Designing a minibinder against a Ferrimonas RraB domain protein

The target is a Ferrimonas protein containing a regulator of ribonuclease activity B (RraB) domain, and the sequence used may cover only that domain. The site takes in a helix near the N terminus, the adjoining β-strands and part of the acidic C-terminal tail.

Target sequence: MAFPNDANGELLSLMQQEGIDLTQPYMLDFYVVFGSEKQGQLTAEAVTEAFPGAGVFLNLSEDTGQWELRLQQEMVPEYEAIGAIEARLAELAKPFKGKTDGWGMLEPEDEEE

Starting binder, 72 residues: QKRYRRREKELLERMIRKAAERYGGDFDVDIDFSPDEYYVYIYMDAKSEHLRELLIRIARFLGFRAKIEEIQ

Folding the sequences together gives this model.
Amino acid sequence: MAFPNDANGELLSLMQQEGIDLTQPYMLDFYVVFGSEKQGQLTAEAVTEAFPGAGVFLNLSEDTGQWELRLQQEMVPEYEAIGAIEARLAELAKPFKGKTDGWGMLEPEDEEE
Amino acid sequence: QKRYRRREKELLERMIRKAAERYGGDFDVDIDFSPDEYYVYIYMDAKSEHLRELLIRIARFLGFRAKIEEIQ
Repeated sequence: MAFPNDANGELLSLMQQEGIDLTQPYMLDFYVVFGSEKQGQLTAEAVTEAFPGAGVFLNLSEDTGQWELRLQQEMVPEYEAIGAIEARLAELAKPFKGKTDGWGMLEPEDEEE
Repeated sequence: QKRYRRREKELLERMIRKAAERYGGDFDVDIDFSPDEYYVYIYMDAKSEHLRELLIRIARFLGFRAKIEEIQ
């Protein structure tokens, strides 16, 4: 049994089943959501400090009405490493009522020279 | 661009169906993409909260926002 039964473990298992090489690094995006712009701005400041040099973005999702923080991390998608980043984001977001909202690998459609 | 989204849509459908199979549900999965291909509507009788969370995460992983609608 390669992965635990929680949502991240199931997702990684499905990725592996689809032939994604989990031993390679990828650009991952981690999400945190907020009810207000100010809560997002304060959290983004803390996240930027905790992850120096990482891309941190904040935008409003019209579908949900929530503000979304997106943290970029180039990493091997290992279960424990992903969980550690989500746990850190949860800690940083908690004073501002933010909630982690998953992670992904966005398509780099605009990566051109 | 659109071809890239086509591959992600195909992967999304495969992953969602395999996730549903793992939970052993006797239900159909219908998947519709929004016209801007940013949102995905998943129509299913998903009674497991764990399965619903997993499906939302799968969509997020592939760059979509999921809305799960219960079929009666």

The binder's first helix lies along the target's Leu14, Gln17 and Glu18, while its second runs past the target's Ala7 and Leu11 toward the strand carrying Asp101 to Met105. All structures and outcomes here are computed, with no experiment behind them. Each mutant is made from, and compared with, the best design so far, which I call the incumbent. Substitutions are always in the binder.

The first mutant combines Arg22→Ala and Tyr39→Phe. Arg22, in helix 1, hydrogen bonds to the target's Ser13 and Gln17 and rests on its Leu14; Tyr39, in strand 2, hydrogen bonds to the target's Asp63. Predicted affinity is essentially unchanged, so the starting design stays. Neither replacement keeps a lasting contact, which suggests these polar interactions are dispensable, or are offset as the binder's Lys18, His50 and Leu54 find new contacts on the target helix.

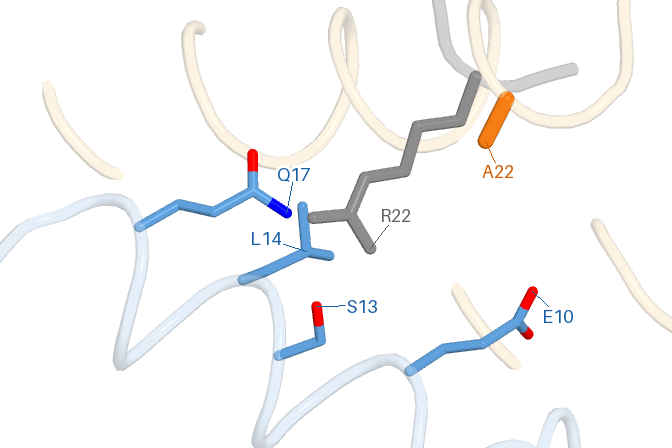
Arg22→Ala near the target's Ser13, Leu14 and Gln17, with the old side chain gray, the new one orange and target residues blue. Only one of the repeated predictions is pictured each time, with dashes for its possible hydrogen bonds; some don't hold up in repeat predictions, and the text doesn't count them.

Next come Arg5→Glu, Lys18→Leu and Gly63→Leu. Arg5 grazes the target's Glu107, Lys18 lies against its Gln17, and Gly63, in a loop, has no stable contact. This variant is predicted to engage the target less strongly than the incumbent. Leu18 reaches the target's Leu14 and Leu63 meets its Gly104 and Leu106, while Glu5 sits free. Losing two positive charges and adding a negative one may cost more against this acidic surface than the packing repays.

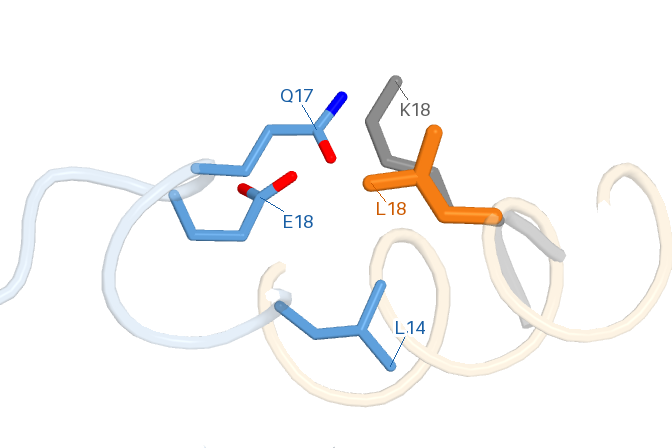
Lys18→Leu beside the target's Leu14, Gln17 and Glu18.

Arg14→Tyr and Ala19→Met both alter helix 1, where Arg14 forms a salt bridge with the target's Glu18 and Ala19 just brushes its Leu14. Carrying them, the binder is expected to attach far less firmly. No reliable bound arrangement emerges. Tyrosine cannot preserve the salt bridge and methionine needs more room than alanine, so either could be responsible.

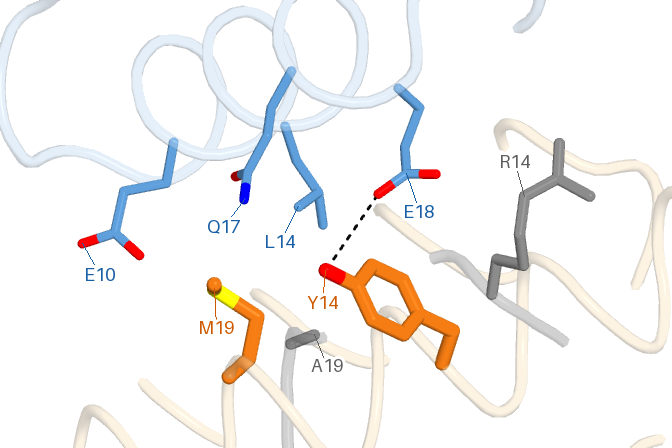
Arg14→Tyr and Ala19→Met with the target's Glu10, Leu14, Gln17 and Glu18.

In helix 2, take Arg57→His with Phe61→Asp. Arg57 hydrogen bonds to the target's Asn8 and pairs with its Glu86. Phe61 nestles among the target's Leu11, Met15, Ile20 and Trp103 to Met105. The binder ends up binding much worse in the prediction, with no trustworthy placement. Aspartate would put a charge in a greasy pocket, and histidine is probably too short and too weakly charged to stand in for arginine.

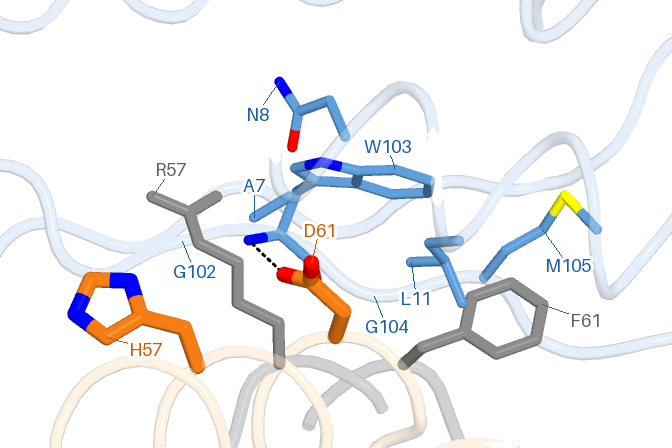
Phe61→Asp and Arg57→His with the target's Ala7, Asn8, Leu11 and Gly102 to Met105.

Arg57→His, at the partner of the target's Asn8 and Glu86, is then paired with Leu54→Phe. Leu54, also in helix 2, packs against the target's Glu10, Leu11 and Leu14. The binder shows a large loss in computed affinity, and its position is again uncertain. The shared histidine is a suspect, though a phenyl ring could also be too bulky between the helices.

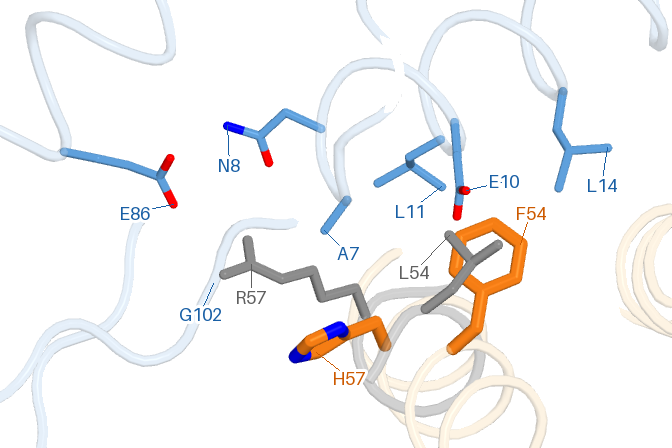
Leu54→Phe and Arg57→His with the target's Ala7, Asn8, Glu10, Leu11, Leu14 and Glu86.

Another mutant has Tyr4→Leu, Ala19→Asp and Arg60→Met. Tyr4 and Ala19 only skim the target's Glu109 and Leu14, respectively, whereas Arg60, in helix 2, lies on its Tyr31 and forms salt bridges with its Glu68 and Asp101. Predicted affinity is sharply reduced. The binder shifts, and Met60 packs on the target's Tyr31 and Gly102 to Gly104 without any charge pairing. Leu4 is out of contact and Asp19 sits near the target's Glu10, so lost attraction and added repulsion probably compound.

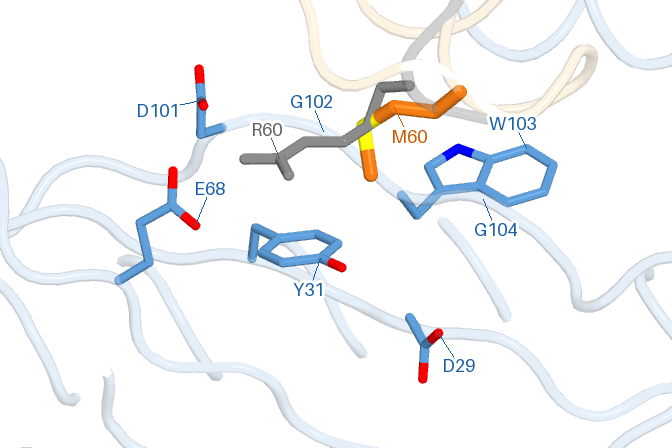
Arg60→Met among the target's Tyr31, Glu68, Asp101 and Trp103.

Arg5→Ser and Ala19→Leu replace residues that make only glancing contact with the target's Glu107 and Leu14, respectively. This variant is modelled as engaging the target far less strongly than the incumbent. Ser5 has no partner, Leu19 scarcely reaches the target's Glu10, and the binder's Lys18 and Arg22 both let go of the target's Gln17. A larger residue at 19 may disturb how helix 1 sits, though the lost charge could contribute.

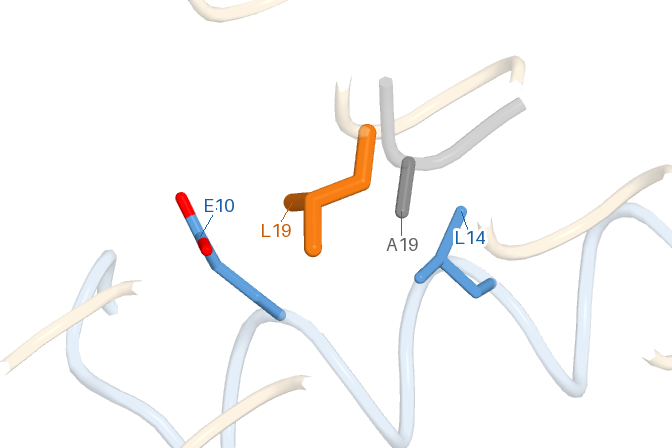
Ala19→Leu near the target's Glu10 and Leu14.

Now consider Tyr4→Arg, Pro35→Gly and Leu54→Val. Tyr4 lightly touches the target's Glu109, Pro35 is in a loop with no steady contact, and Leu54 covers the target's Glu10, Leu11 and Leu14. With these, the binder is expected to attach less firmly. Arg4 gains a salt bridge to the target's Glu109, but Val54 meets only its Ala7 and Glu10. Losing the leucine packing plausibly outweighs the new ion pair, and glycine may loosen the loop.

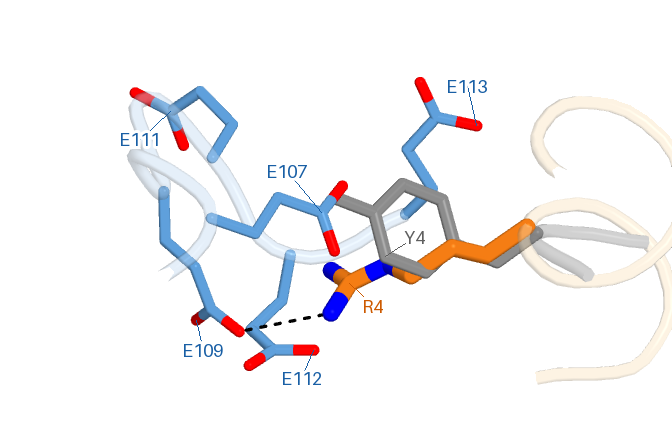
Tyr4→Arg near the target's Glu107 and Glu109, with the old binder superimposed on the new pose.

Lys18→Arg comes with Leu62→Val. Lys18 leans on the target's Gln17, and Leu62, in helix 2, has no regular partner. The binder ends up with better predicted binding, and this mutant becomes the incumbent. Arg18 keeps the contact and adds a salt bridge to the target's Glu18, while Val62 only grazes its Leu106. The binder's Glu8 also moves away from the target's like-charged Glu107. Arginine's longer reach is an appealing explanation, but neither substitution is tested alone.

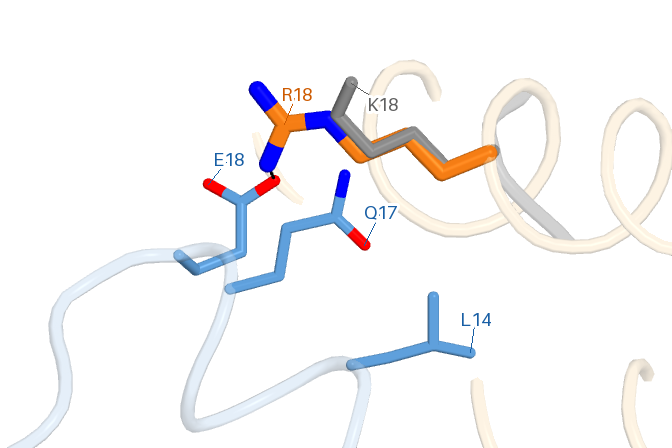
Lys18→Arg beside the target's Leu14, Gln17 and Glu18.

On that background come Arg5→Asn and Ala19→Val. Arg5 now rests on the target's Pro108, and Ala19 still brushes its Leu14. The model gives a loss in affinity relative to the incumbent. Asn5 loses its contact, Val19 gains none, and the binder's Arg22 drops its hydrogen bond to the target's Gln17. As before, extra bulk at 19 and lost charge at 5 are both candidates.

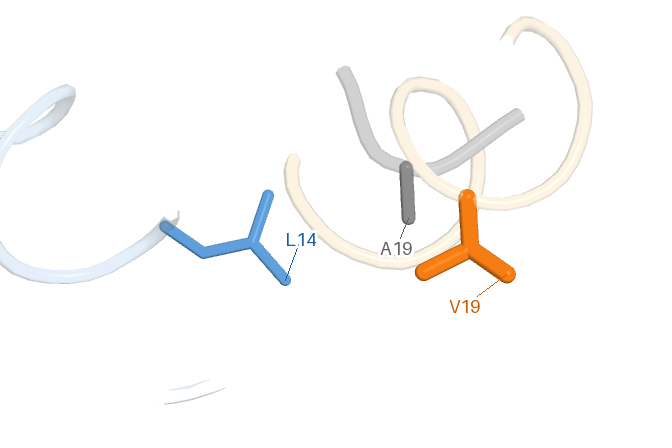
Ala19→Val next to the target's Leu14.

Ala19→Phe is combined with Glu53→Arg, changing the alanine by the target's Leu14 and a helix 2 residue that packs on its Ala7. Computed affinity is greatly reduced. Neither new side chain holds a contact, and the binder's Leu54 comes off the target's Leu11 and Leu14. The ring may be wedging the helices out of position, and extra positive charge evidently doesn't guarantee a gain.

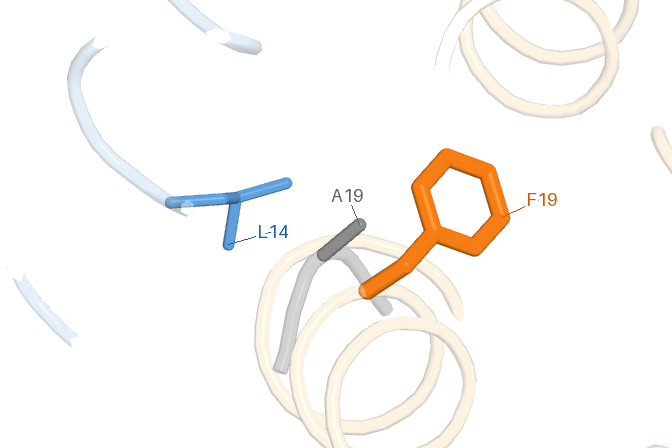
Ala19→Phe next to the target's Leu14.

With Tyr4→Ile and Leu54→Ile, the old residues are a tyrosine that now has no stable contact and the leucine on the target's Glu10, Leu11 and Leu14. The variant is predicted to engage less strongly than the incumbent. Ile4 stays unengaged, and Ile54, like valine, touches only the target's Ala7 and Glu10. Isoleucine is the same size as leucine, so its branching near the backbone is the likely problem.

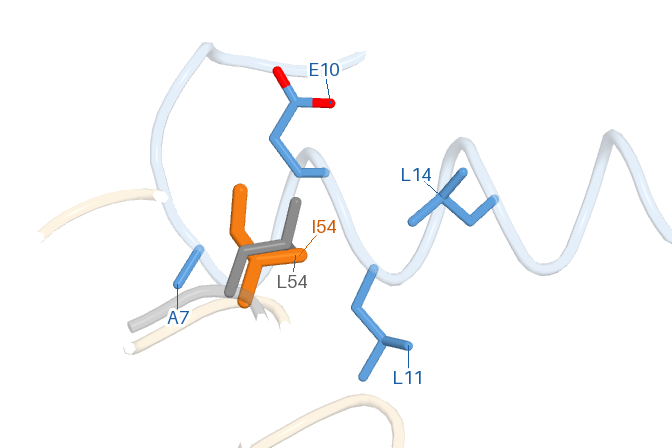
Leu54→Ile with the target's Ala7, Glu10, Leu11 and Leu14.

Phe33→Arg, Tyr39→Ile and Leu54→Val go in together. Phe33, in strand 1, makes no steady target contact, Tyr39 now just grazes the target's Asp63, and Leu54 sits on its helix as before. The binder is expected to attach less firmly. Ile39 packs on the target's Asp63 and Arg33 finds no partner, while Val54 again misses the target's Leu11 and Leu14. That recurring gap may explain the loss, despite new contacts from the binder's N terminus.

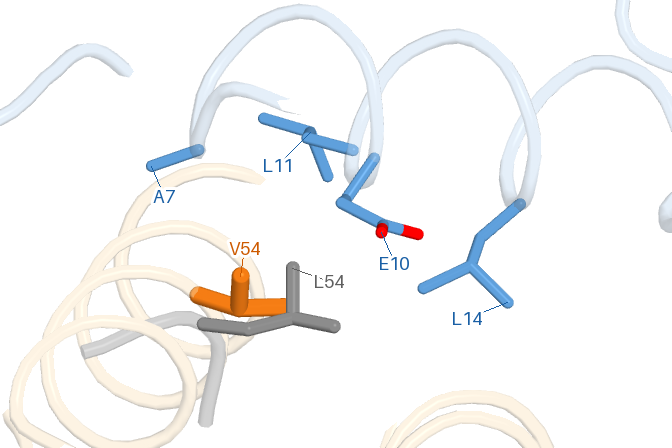
Leu54→Val with the target's Ala7, Glu10, Leu11 and Leu14.

Then there are Tyr4→Arg, Tyr23→Arg and Ile56→His. Tyr23, in helix 1, hydrogen bonds to the target's Glu10 in the incumbent; Tyr4 and the helix 2 residue Ile56 have no lasting contacts. The binder ends up binding better in the model, and all three substitutions are carried forward. Arg4 forms a salt bridge with the target's Glu107, Arg23 forms one with its Glu10, and His56 hydrogen bonds to its Asp101. Each meets a carboxylate, which probably helps, although the credit can't be divided and Arg4 also appeared in a weaker mutant.

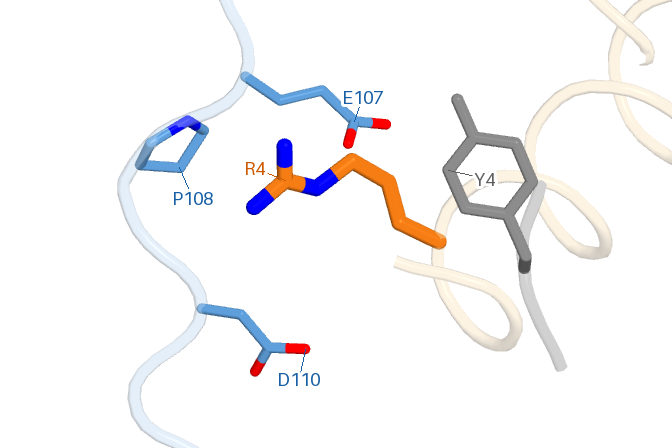
Tyr4→Arg near the target's Glu107, Pro108 and Asp110, with the old binder superimposed on the new pose.

From there, Tyr39→Ile is paired with Phe61→Ala. Tyr39 packs on the target's Asp63, and Phe61 occupies the pocket of its Leu11, Met15, Ile20, Trp103 and Met105. Predicted affinity is about level with the incumbent, which stays. Ile39 retains its contact. Ala61 packs only on the target's Leu11, but makes backbone hydrogen bonds with its Trp103, Met105 and Leu106, which may compensate for the missing ring.

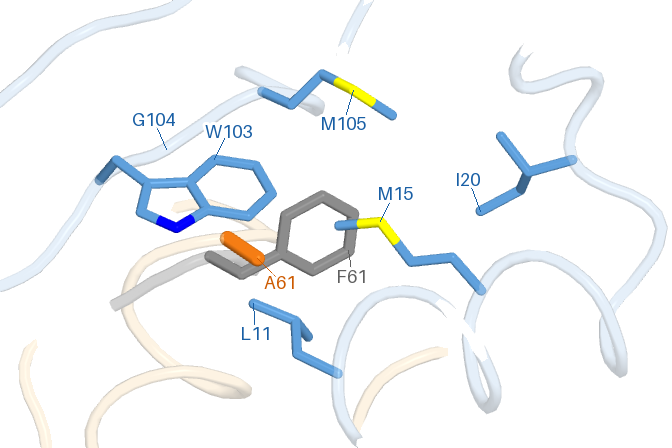
Phe61→Ala among the target's Leu11, Met15, Ile20 and Trp103 to Met105.

Phe61→Ala, at that same pocket, is also tried with Phe33→Arg and Pro35→Gly, where neither old residue steadily touches the target. Modelled affinity is heavily reduced. Ala61 keeps the target's Leu11 and a backbone bond to its Met105, while Arg33 and Gly35 remain unengaged. Since alanine was tolerated before, the other two may be destabilizing the binder's own fold, though the contacts can't establish that.

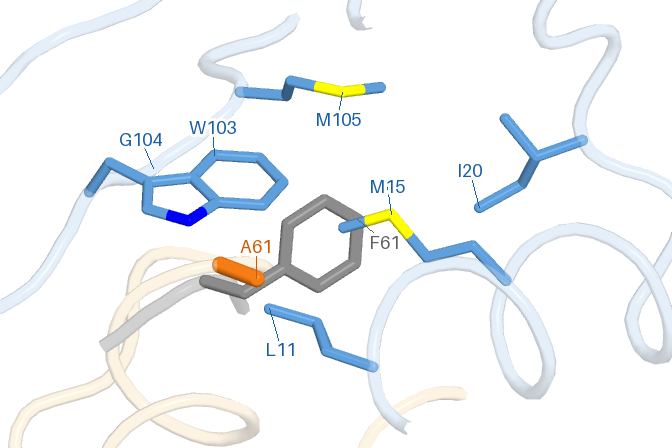
Phe61→Ala with the target's Leu11, Met15, Ile20, Trp103 and Met105.

Phe33→Arg and Phe61→Ala appear with Asp36→Arg as well. Phe61 fills the pocket, while Phe33 and the loop residue Asp36 have no stable target contact. This variant is predicted to engage less strongly than the incumbent. Arg36 gains a salt bridge to the target's Asp63, and Ala61 touches its Leu11 and bonds to the backbone of its Trp103 and Met105. Arg33 again has no partner and accompanies a loss, so the phenylalanine may matter to the fold.

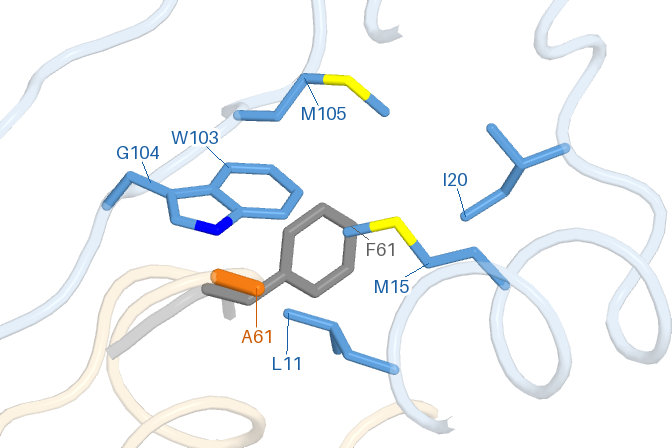
Phe61→Ala beside the target's Leu11 and its Trp103 to Met105 segment.

The best design overall carries Tyr4→Arg, Lys18→Arg, Tyr23→Arg, Ile56→His and Leu62→Val. It is predicted to bind far better than the start, with a confidently modelled interface.

Final sequence: QKRRRRREKELLERMIRRAAERRGGDFDVDIDFSPDEYYVYIYMDAKSEHLRELLHRIARFVGFRAKIEEIQ

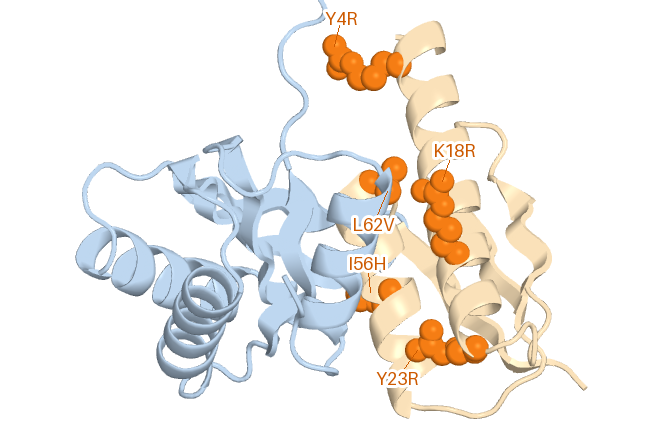
The final complex, with the target pale blue, the binder pale orange and side chains that differ from the start as orange spheres.

For this target, the predictions favor a hydrophobic center ringed by well-placed positive charges. The binder's Leu54, Ile58 and Met15 cover the nonpolar face around the target's Leu11 and Leu14, with leucine preferred at 54. Phe61 fills the neighboring pocket, although alanine can be tolerated there, perhaps through backbone bonding. Around that center, the favored design has the binder's Arg14 and Arg18 on the target's Glu18, Arg23 on its Glu10, Arg4 on its Glu107, Arg57 on its Glu86, and Arg60 on its Glu68 and Asp101, with His56 also bonding to that aspartate. Binder positions 22 and 39 look more forgiving.

The predictions argue against anything larger than alanine at binder position 19, β-branched or aromatic residues at 54, and aspartate at 61. They also disfavor giving up Arg5, Arg14, Arg57, Arg60 or Phe33. Because every mutant carries several substitutions, these preferences are inferences, best supported where the pattern repeats, as it does at 19 and 54.